# Reading the interface between a minibinder and SixA

A histidine flanked by arginines marked the site explored here on the phosphohistidine phosphatase SixA from Alkalibacterium. A 65-residue minibinder against this target was changed one substitution at a time, and each mutant was compared with the working design, the best sequence up to that point. All structures, gains, losses and neutral effects described here were computed, not measured.

Target sequence: MTKEILFVRHGKAEDRSAGTSDANRQLTEKGKKEFRSFVSSVKKELESDKAVSVWTSPMERAKQTTEILSEQMNWPDAEEKEFIVKGDFKALMEDVKAAEPNTRIVCVGHKPIQGIWIKELTGNSYAFKKGGMALVRLNERDANQGELVWEDKPDS

Starting binder: SKAAELRERIGNGAVSRELLEELERDARENPEDWDEGDKIILRNLKDMYDELMEMLGEAEEEDDQ

This is the structural model for those sequences.
């Protein structure tokens, strides 16, 4: 029984406007529609017998992406994790190691952090598109290493 | 040590000066692939990397006693 991490990059967000902080920028309406359509198109590939834990960056655009994903997949409510936006790999791996053995962790976050984390875990670079997904299966004997086993991205 | 902690936080070798330069080039050449927040994150990673490099210099000076 192995752990796996489904990394998700948040969808397309609005540009910052006067009075709006970066943290509070929201997905565009087009970005929401495109991500909903994408999730529908890959729903079968996302089905799993593993227990699911959902982690999200606290940035609004990531939380909105997470809400769309969790609603469509009927996954548990997300936990906010600061390490996802801060790029704290040690904190990520501490929580990954604490998870139950047969768990899929869903991690909704940002470029370039998650591409760097995939390189750390697999040795290979990965370039996320907005709303894109990459599934890493962790090694049973060494959770610090894994293999990229599936990826997909919204059409545009 | 502080340096060891910071190294573990940013990854055990995945973040390098070469990678940061490549990411900065990508942001300039392919701006449509980057969100405004992604650029803030990249700047923060660079700052963390620079802090680590400074700490390693300071740690070597202390070890030379």
């Amino acid at each position: 029984m192995t752990k796996e991490i489904l990394f998700v990059r948040h969808g397309k967000a609005e540009d910052r406007s006067a009075g709006t902080s970066d943290a509070n920028r929201q997905l565009t309406e087009k970005g929401k529609k495109e991500f909903r359509s994408f999730v529908s198109s890959v729903k079968k590939e996302l089905e799993s017998d593993k227990a699911v834990s959902v982690w999200t960056s606290p940035m609004e655009r990531a939380k909105q992406t997470t809400e769309i994903l969790s609603e469509q997949m009927n996954w548990p409510d997300a936990e906010e994790k600061e390490f996802i936006v801060k790029g704290d790999f040690k904190a990520l791996m501490e929580d990954v190691k604490a998870a139950e053995p047969n768990t899929r962790i869903v991690c909704v976050g940002h470029k370039p952090i998650q591409g760097i984390w995939i390189k750390e875990l697999t040795g290979n670079s990965y370039a996320f598109k907005k709303g894109g997904m990459a599934l890493v299966r962790l090694n049973e004997r060494d959770a610090n290493q894994g293999e990229l086993v599936w990826e997909d991205k919204p059409d545009s | 040590s502080k340096a060891a902690e910071l190294r573990e936080r940013i990854g055990n070798g995945a973040v390098s000066r070469e990678l940061l330069e490549e990411l900065e080039r990508d942001a300039r050449e392919n701006p449509e692939d980057w969100d405004e927040g992604d650029k803030i994150i990249l700047r923060n990673l660079k700052d963390m990397y620079d802090e680590l490099m400074e700490m390693l210099g300071e740690a070597e000076e202390e070890d030379d006693q």

In the starting model, a binder loop met that histidine, H10, and the target's R9, R25 and R61. The binder's second and third helices covered a nonpolar patch around target P112, while its first helix ran past target D88, F89 and K90.

## The margins of the interface

The first mutant, G11Y, replaced a first-helix glycine that only grazed target F89 and E120. When it was modeled, the complex was about as stable as before, and the glycine was kept. The tyrosine found no lasting partner, which may explain why its bulk added nothing. Elsewhere, binder L23 gained contact with target I116, while binder E8 let go of target K90 and binder R9 stopped resting against target D88.

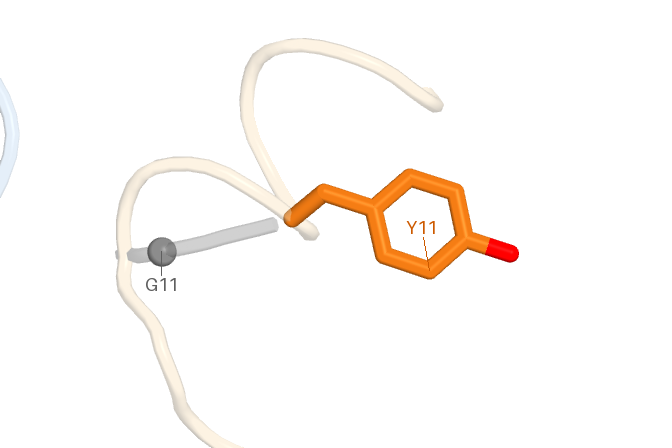
G11Y, with the old binder laid onto the new pose, the old residue in gray and the new in orange; target residues are blue in close-ups, but none lay near enough to be drawn here. The close-ups each come from a single predicted structure, whose polar contacts are dashed; the text counts only contacts that most of the models share.

E32M changed a loop residue whose backbone was hydrogen-bonded to target K130. With methionine introduced, binding was predicted to stay about the same, so the working design stood. M32 made the same bond, as might be expected of a contact that did not use the side chain.

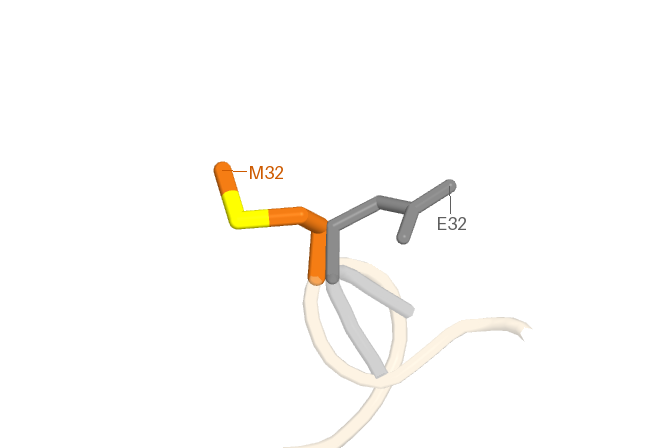
E32M, with no target residue close enough to be shown.

## The histidine pocket and its rim

Binder D35 lay against target H10 and formed salt bridges with target R25 and R61, close to the like charge of target D22. D35E lengthened it by one methylene group. The short version was likely worse binding, and the substitution was dropped.

The glutamate kept the histidine contact and the salt bridges, and no longer sat near D22. Farther away, binder L23 gained contact with target I116, but binder R9 lost its salt bridge to target D88, and the backbones of binder N12 and A14 lost their hydrogen bonds to target E120. Fitting a longer side chain into the pocket may have nudged the rest of the binder out of place.

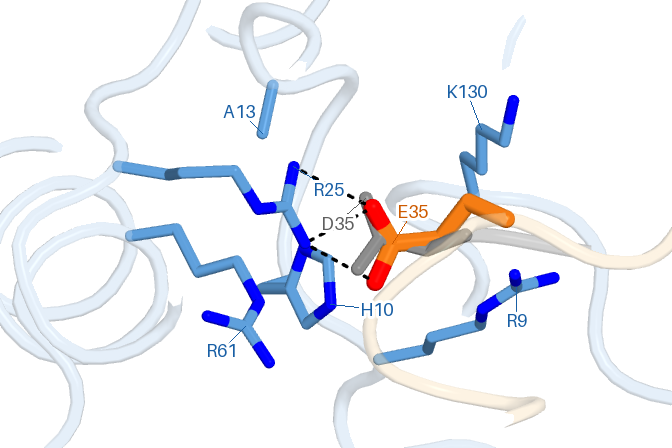
D35E among target R9, H10, A13, R25, R61 and K130.

D35H put an imidazole ring in place of the same arginine-bound carboxylate. Judged against the working design, this mutant's predicted hold was far looser, and it was discarded. It could not be placed reliably on the target, so its contacts were unknown. Histidine is bulkier than aspartate and lacks its negative charge, which probably made it a poor partner for the arginines.

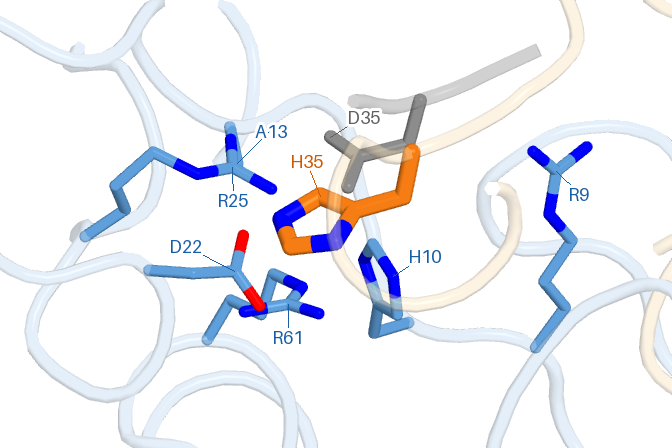
D35H laid onto the earlier design's pose, with target R9, H10, A13, D22, R25 and R61.

D35I exchanged the aspartate beside target H10 for a branched hydrocarbon. When it was modeled, the complex was severely destabilized, and D35 stayed. Again no trustworthy binding arrangement emerged. Isoleucine could offer nothing to balance the arginines' charge, and together the mutants at this position suggested that the pocket favored both a negative charge and a short reach.

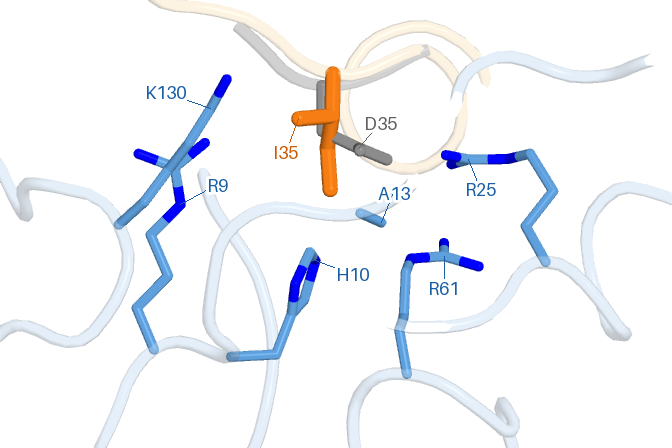
D35I laid onto the earlier design's pose, with target R9, H10, A13, R25, R61 and K130.

E36D shortened the neighboring glutamate on the third helix, which leaned on target D15 despite their like charges and hydrogen-bonded to the backbone of target R16. With this substitution, binding was expected to remain much the same, and it was not adopted. The aspartate kept the hydrogen bond and stayed near D15 without packing against it, while binder I41 lost touch with target V85. The main attraction and repulsion both survived, plausibly leaving the balance unchanged.

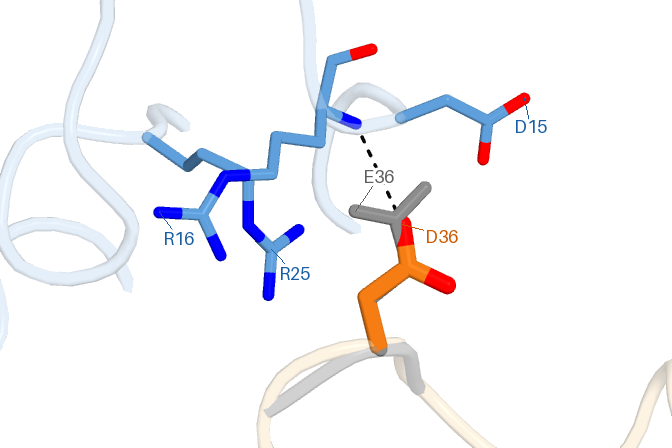
E36D beside target D15, R16 and R25.

## The nonpolar patch

L45G removed a third-helix leucine that made only glancing contact with target P112, I113 and I116. In short, binding was likely much worse, and the leucine was retained. The mutant had no dependable modeled position on the target, and such light contacts hardly explained so large a loss. The leucine may have braced the binder's own core, and flexible glycine tends to destabilize helices. A residue's value can therefore exceed what its target contacts suggest.

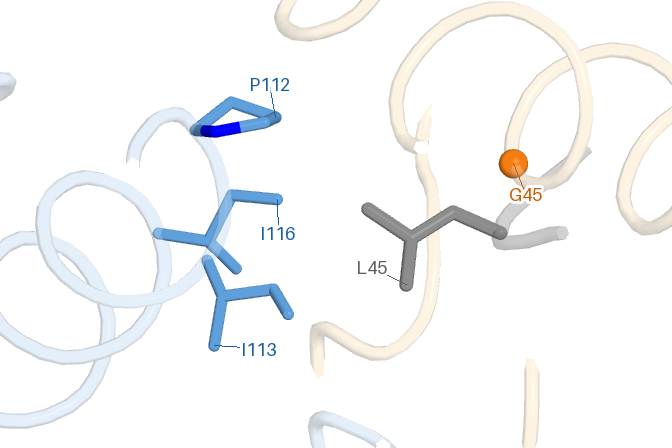
L45G facing target P112, I113 and I116.

## The edge along the first helix

Binder R9 rested against target D88, formed a salt bridge with it, and shared a main-chain hydrogen bond with target F89. R9Y replaced it with an uncharged aromatic residue. Compared with the working design, the mutant's computed hold was neither firmer nor looser, so arginine stayed. Tyrosine preserved the packing and the main-chain bond, although the salt bridge disappeared, as did the contact of binder I41 with target V85. The charge pair apparently contributed little.

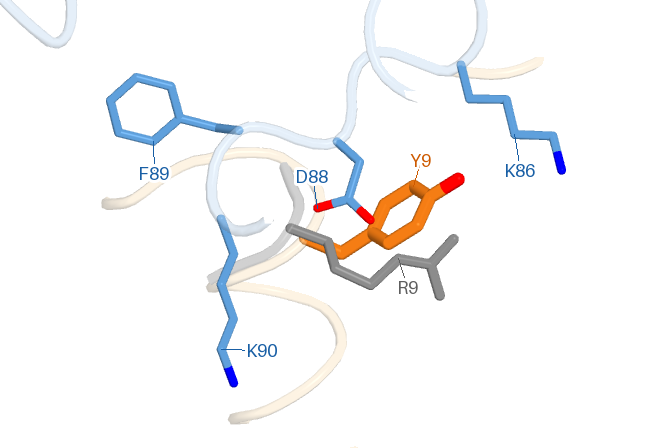
Binder R9Y near target K86, D88, F89 and K90.

R9S put a much smaller side chain opposite target D88. When it was modeled, the complex was essentially unaffected, and the working design was left alone. Serine hydrogen-bonded to D88 and kept the backbone link to target F89, while binder E8 lost its salt bridge to target K90. That backbone link, available to large and small residues alike, may have been what mattered at position 9.

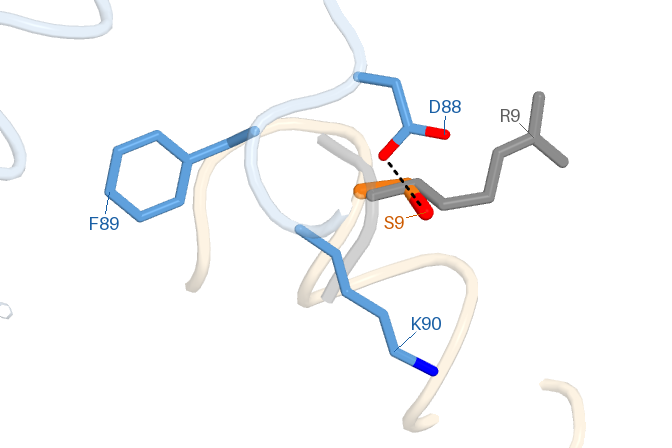
Binder R9S near target D88, F89 and K90.

E8P replaced the glutamate that lay against target K90 and paired with its charge. With proline introduced, predicted binding stayed about level, and the change was not kept. Proline still touched K90, and a hydrogen bond formed between their backbones, perhaps making up for the missing salt bridge.

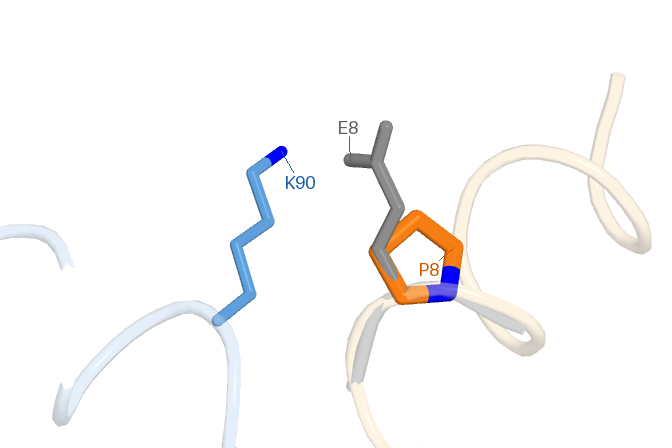
E8P next to target K90.

E8Y exchanged that same partner of target K90 for tyrosine. The short version was likely better binding, and this mutant became the working design.

Y8 lay against target F89 as well as K90. Binder E5 also came into contact with K90, and binder N12 traded its backbone hydrogen bond to target E120 for one from its side chain. An aromatic ring can cover both a phenylalanine and the hydrocarbon stem of a lysine. That broader packing, which neither glutamate nor proline had provided, may have outweighed the salt bridge.

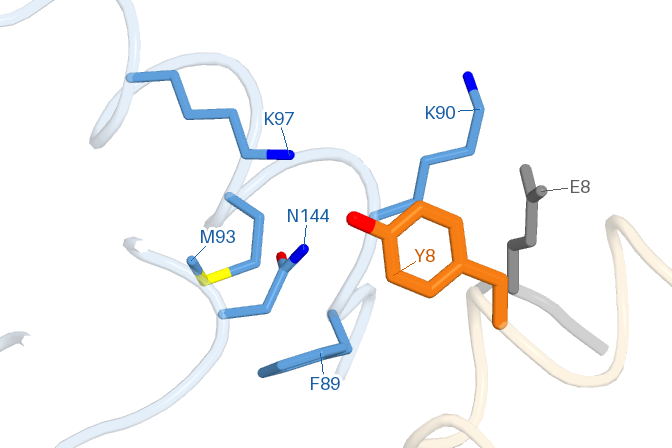
E8Y with target F89, K90, M93, K97 and N144.

R9K was made in this new background, where binder R9 retained its contacts with target D88 and F89 but also pressed against the like-charged target K90. Judged against the working design, the modeled hold was no firmer and no looser, and arginine remained. Lysine kept the D88 packing and the backbone bond to F89, with neither the salt bridge nor the close approach to K90. This fitted the earlier impression of a tolerant position.

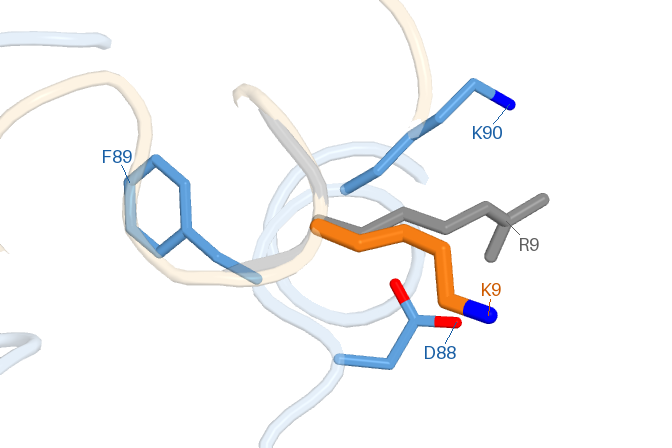
Binder R9K near target D88, F89 and K90.

Y8F removed the hydroxyl from the ring that covered target F89 and K90. When it was modeled, the stability of the complex was about the same, so tyrosine was carried forward. Phenylalanine touched the same residues, suggesting that the benefit of E8Y had come from the ring and did not need the hydroxyl.

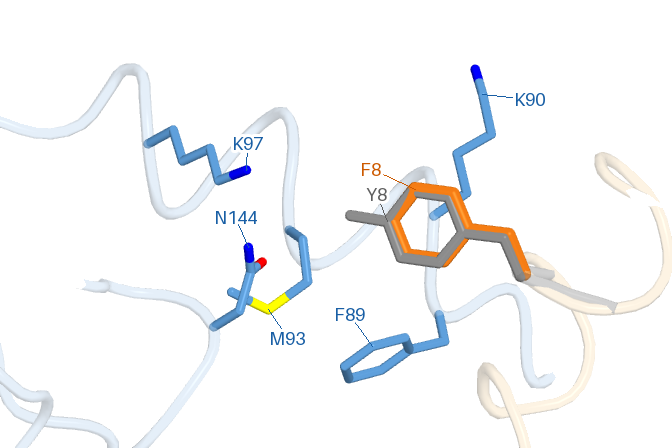
Y8F with target F89, K90, M93, K97 and N144.

## Loops and helix ends

A14Y enlarged a loop alanine that was tucked against target K119 and E120. With tyrosine introduced here, binding was predicted to weaken, and alanine was kept. Y14 touched E120 but not K119. Binder E5 also parted from target K90, Y8 left target F89, and N12 lost its hydrogen bond to target E120. The ring was probably too large for this spot and displaced the adjoining helix.

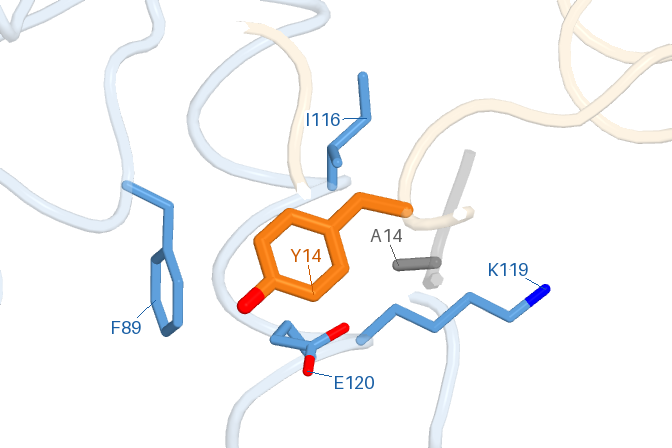
A14Y among target F89, I116, K119 and E120.

E36L removed the charge from the binder glutamate that, in the working design, touched target D15 and R16 and bonded to the latter's backbone. In brief, there was likely no change in binding, and glutamate stayed. Leucine retained only the packing against R16. Relief from the repulsion with D15 may have offset the lost hydrogen bond.

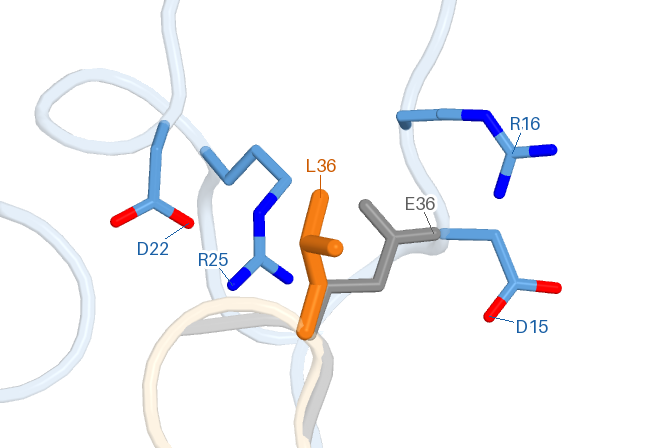
E36L beside target D15, R16, D22 and R25.

G13Y replaced a glycine at the end of the first helix that had scarcely reached target E120. Set against the working design, this mutant's predicted hold was firmer, and the substitution was adopted alongside E8Y.

Y13 settled against target G87 and D88. Binder N12 now lay against target K90 and formed main-chain hydrogen bonds with F89 and K90. In exchange, binder E5, Y8 and R9 gave up their packing against target K90, F89 and D88, respectively. The first helix appeared to have shifted along the target, so the gain may have come from the new backbone pairing as well as from a ring lying over the open surface of a glycine.

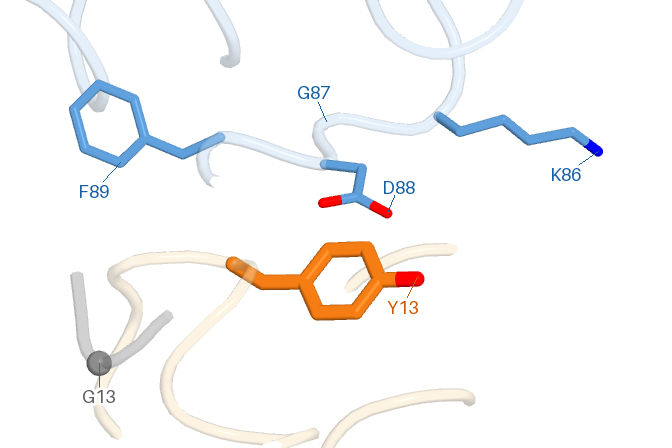
G13Y, with the old binder laid onto the new pose, beside target K86, G87, D88 and F89.

## The whole interface

The best design overall was E8Y/G13Y, which was predicted to bind better than the starting sequence and had a confidently modeled interface.

Final binder: SKAAELRYRIGNYAVSRELLEELERDARENPEDWDEGDKIILRNLKDMYDELMEMLGEAEEEDDQ

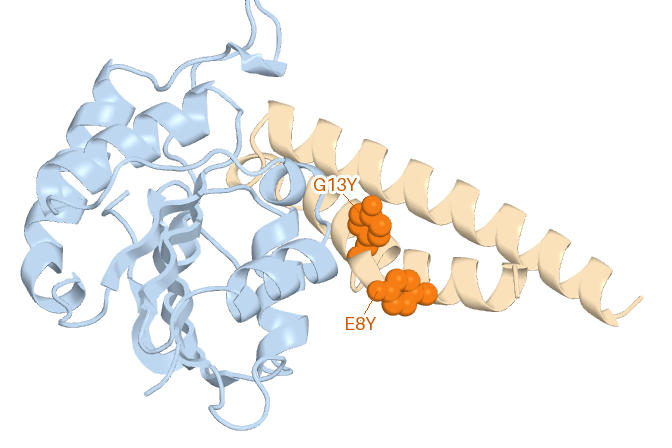
The final complex, with the target in pale blue, the binder in pale orange and the side chains introduced by E8Y/G13Y as orange spheres.

The predictions favored a short, acidic side chain at binder position 35, facing target H10, R25 and R61. Around it, binder D26, D33 and D38 paired with target K111, K129 and R9, respectively. Binder V15, L19, L23, W34, I41 and L42 supplied nonpolar cover for the target's P112, I113 and I116 patch. These surrounding positions were never varied, so their roles rested on modeled contacts alone.

The predicted gains came from aromatic rings at binder positions 8 and 13, directed at the target stretch from G87 to K90. In the final model, Y13 and the backbone of N12 held that edge, and Y8 was no longer among the main contacts. Binder positions 9, 11, 32 and 36 tolerated the substitutions tried. The predictions argued against lengthening or neutralizing binder D35, putting a bulky ring in place of A14, or cutting L45 back to glycine.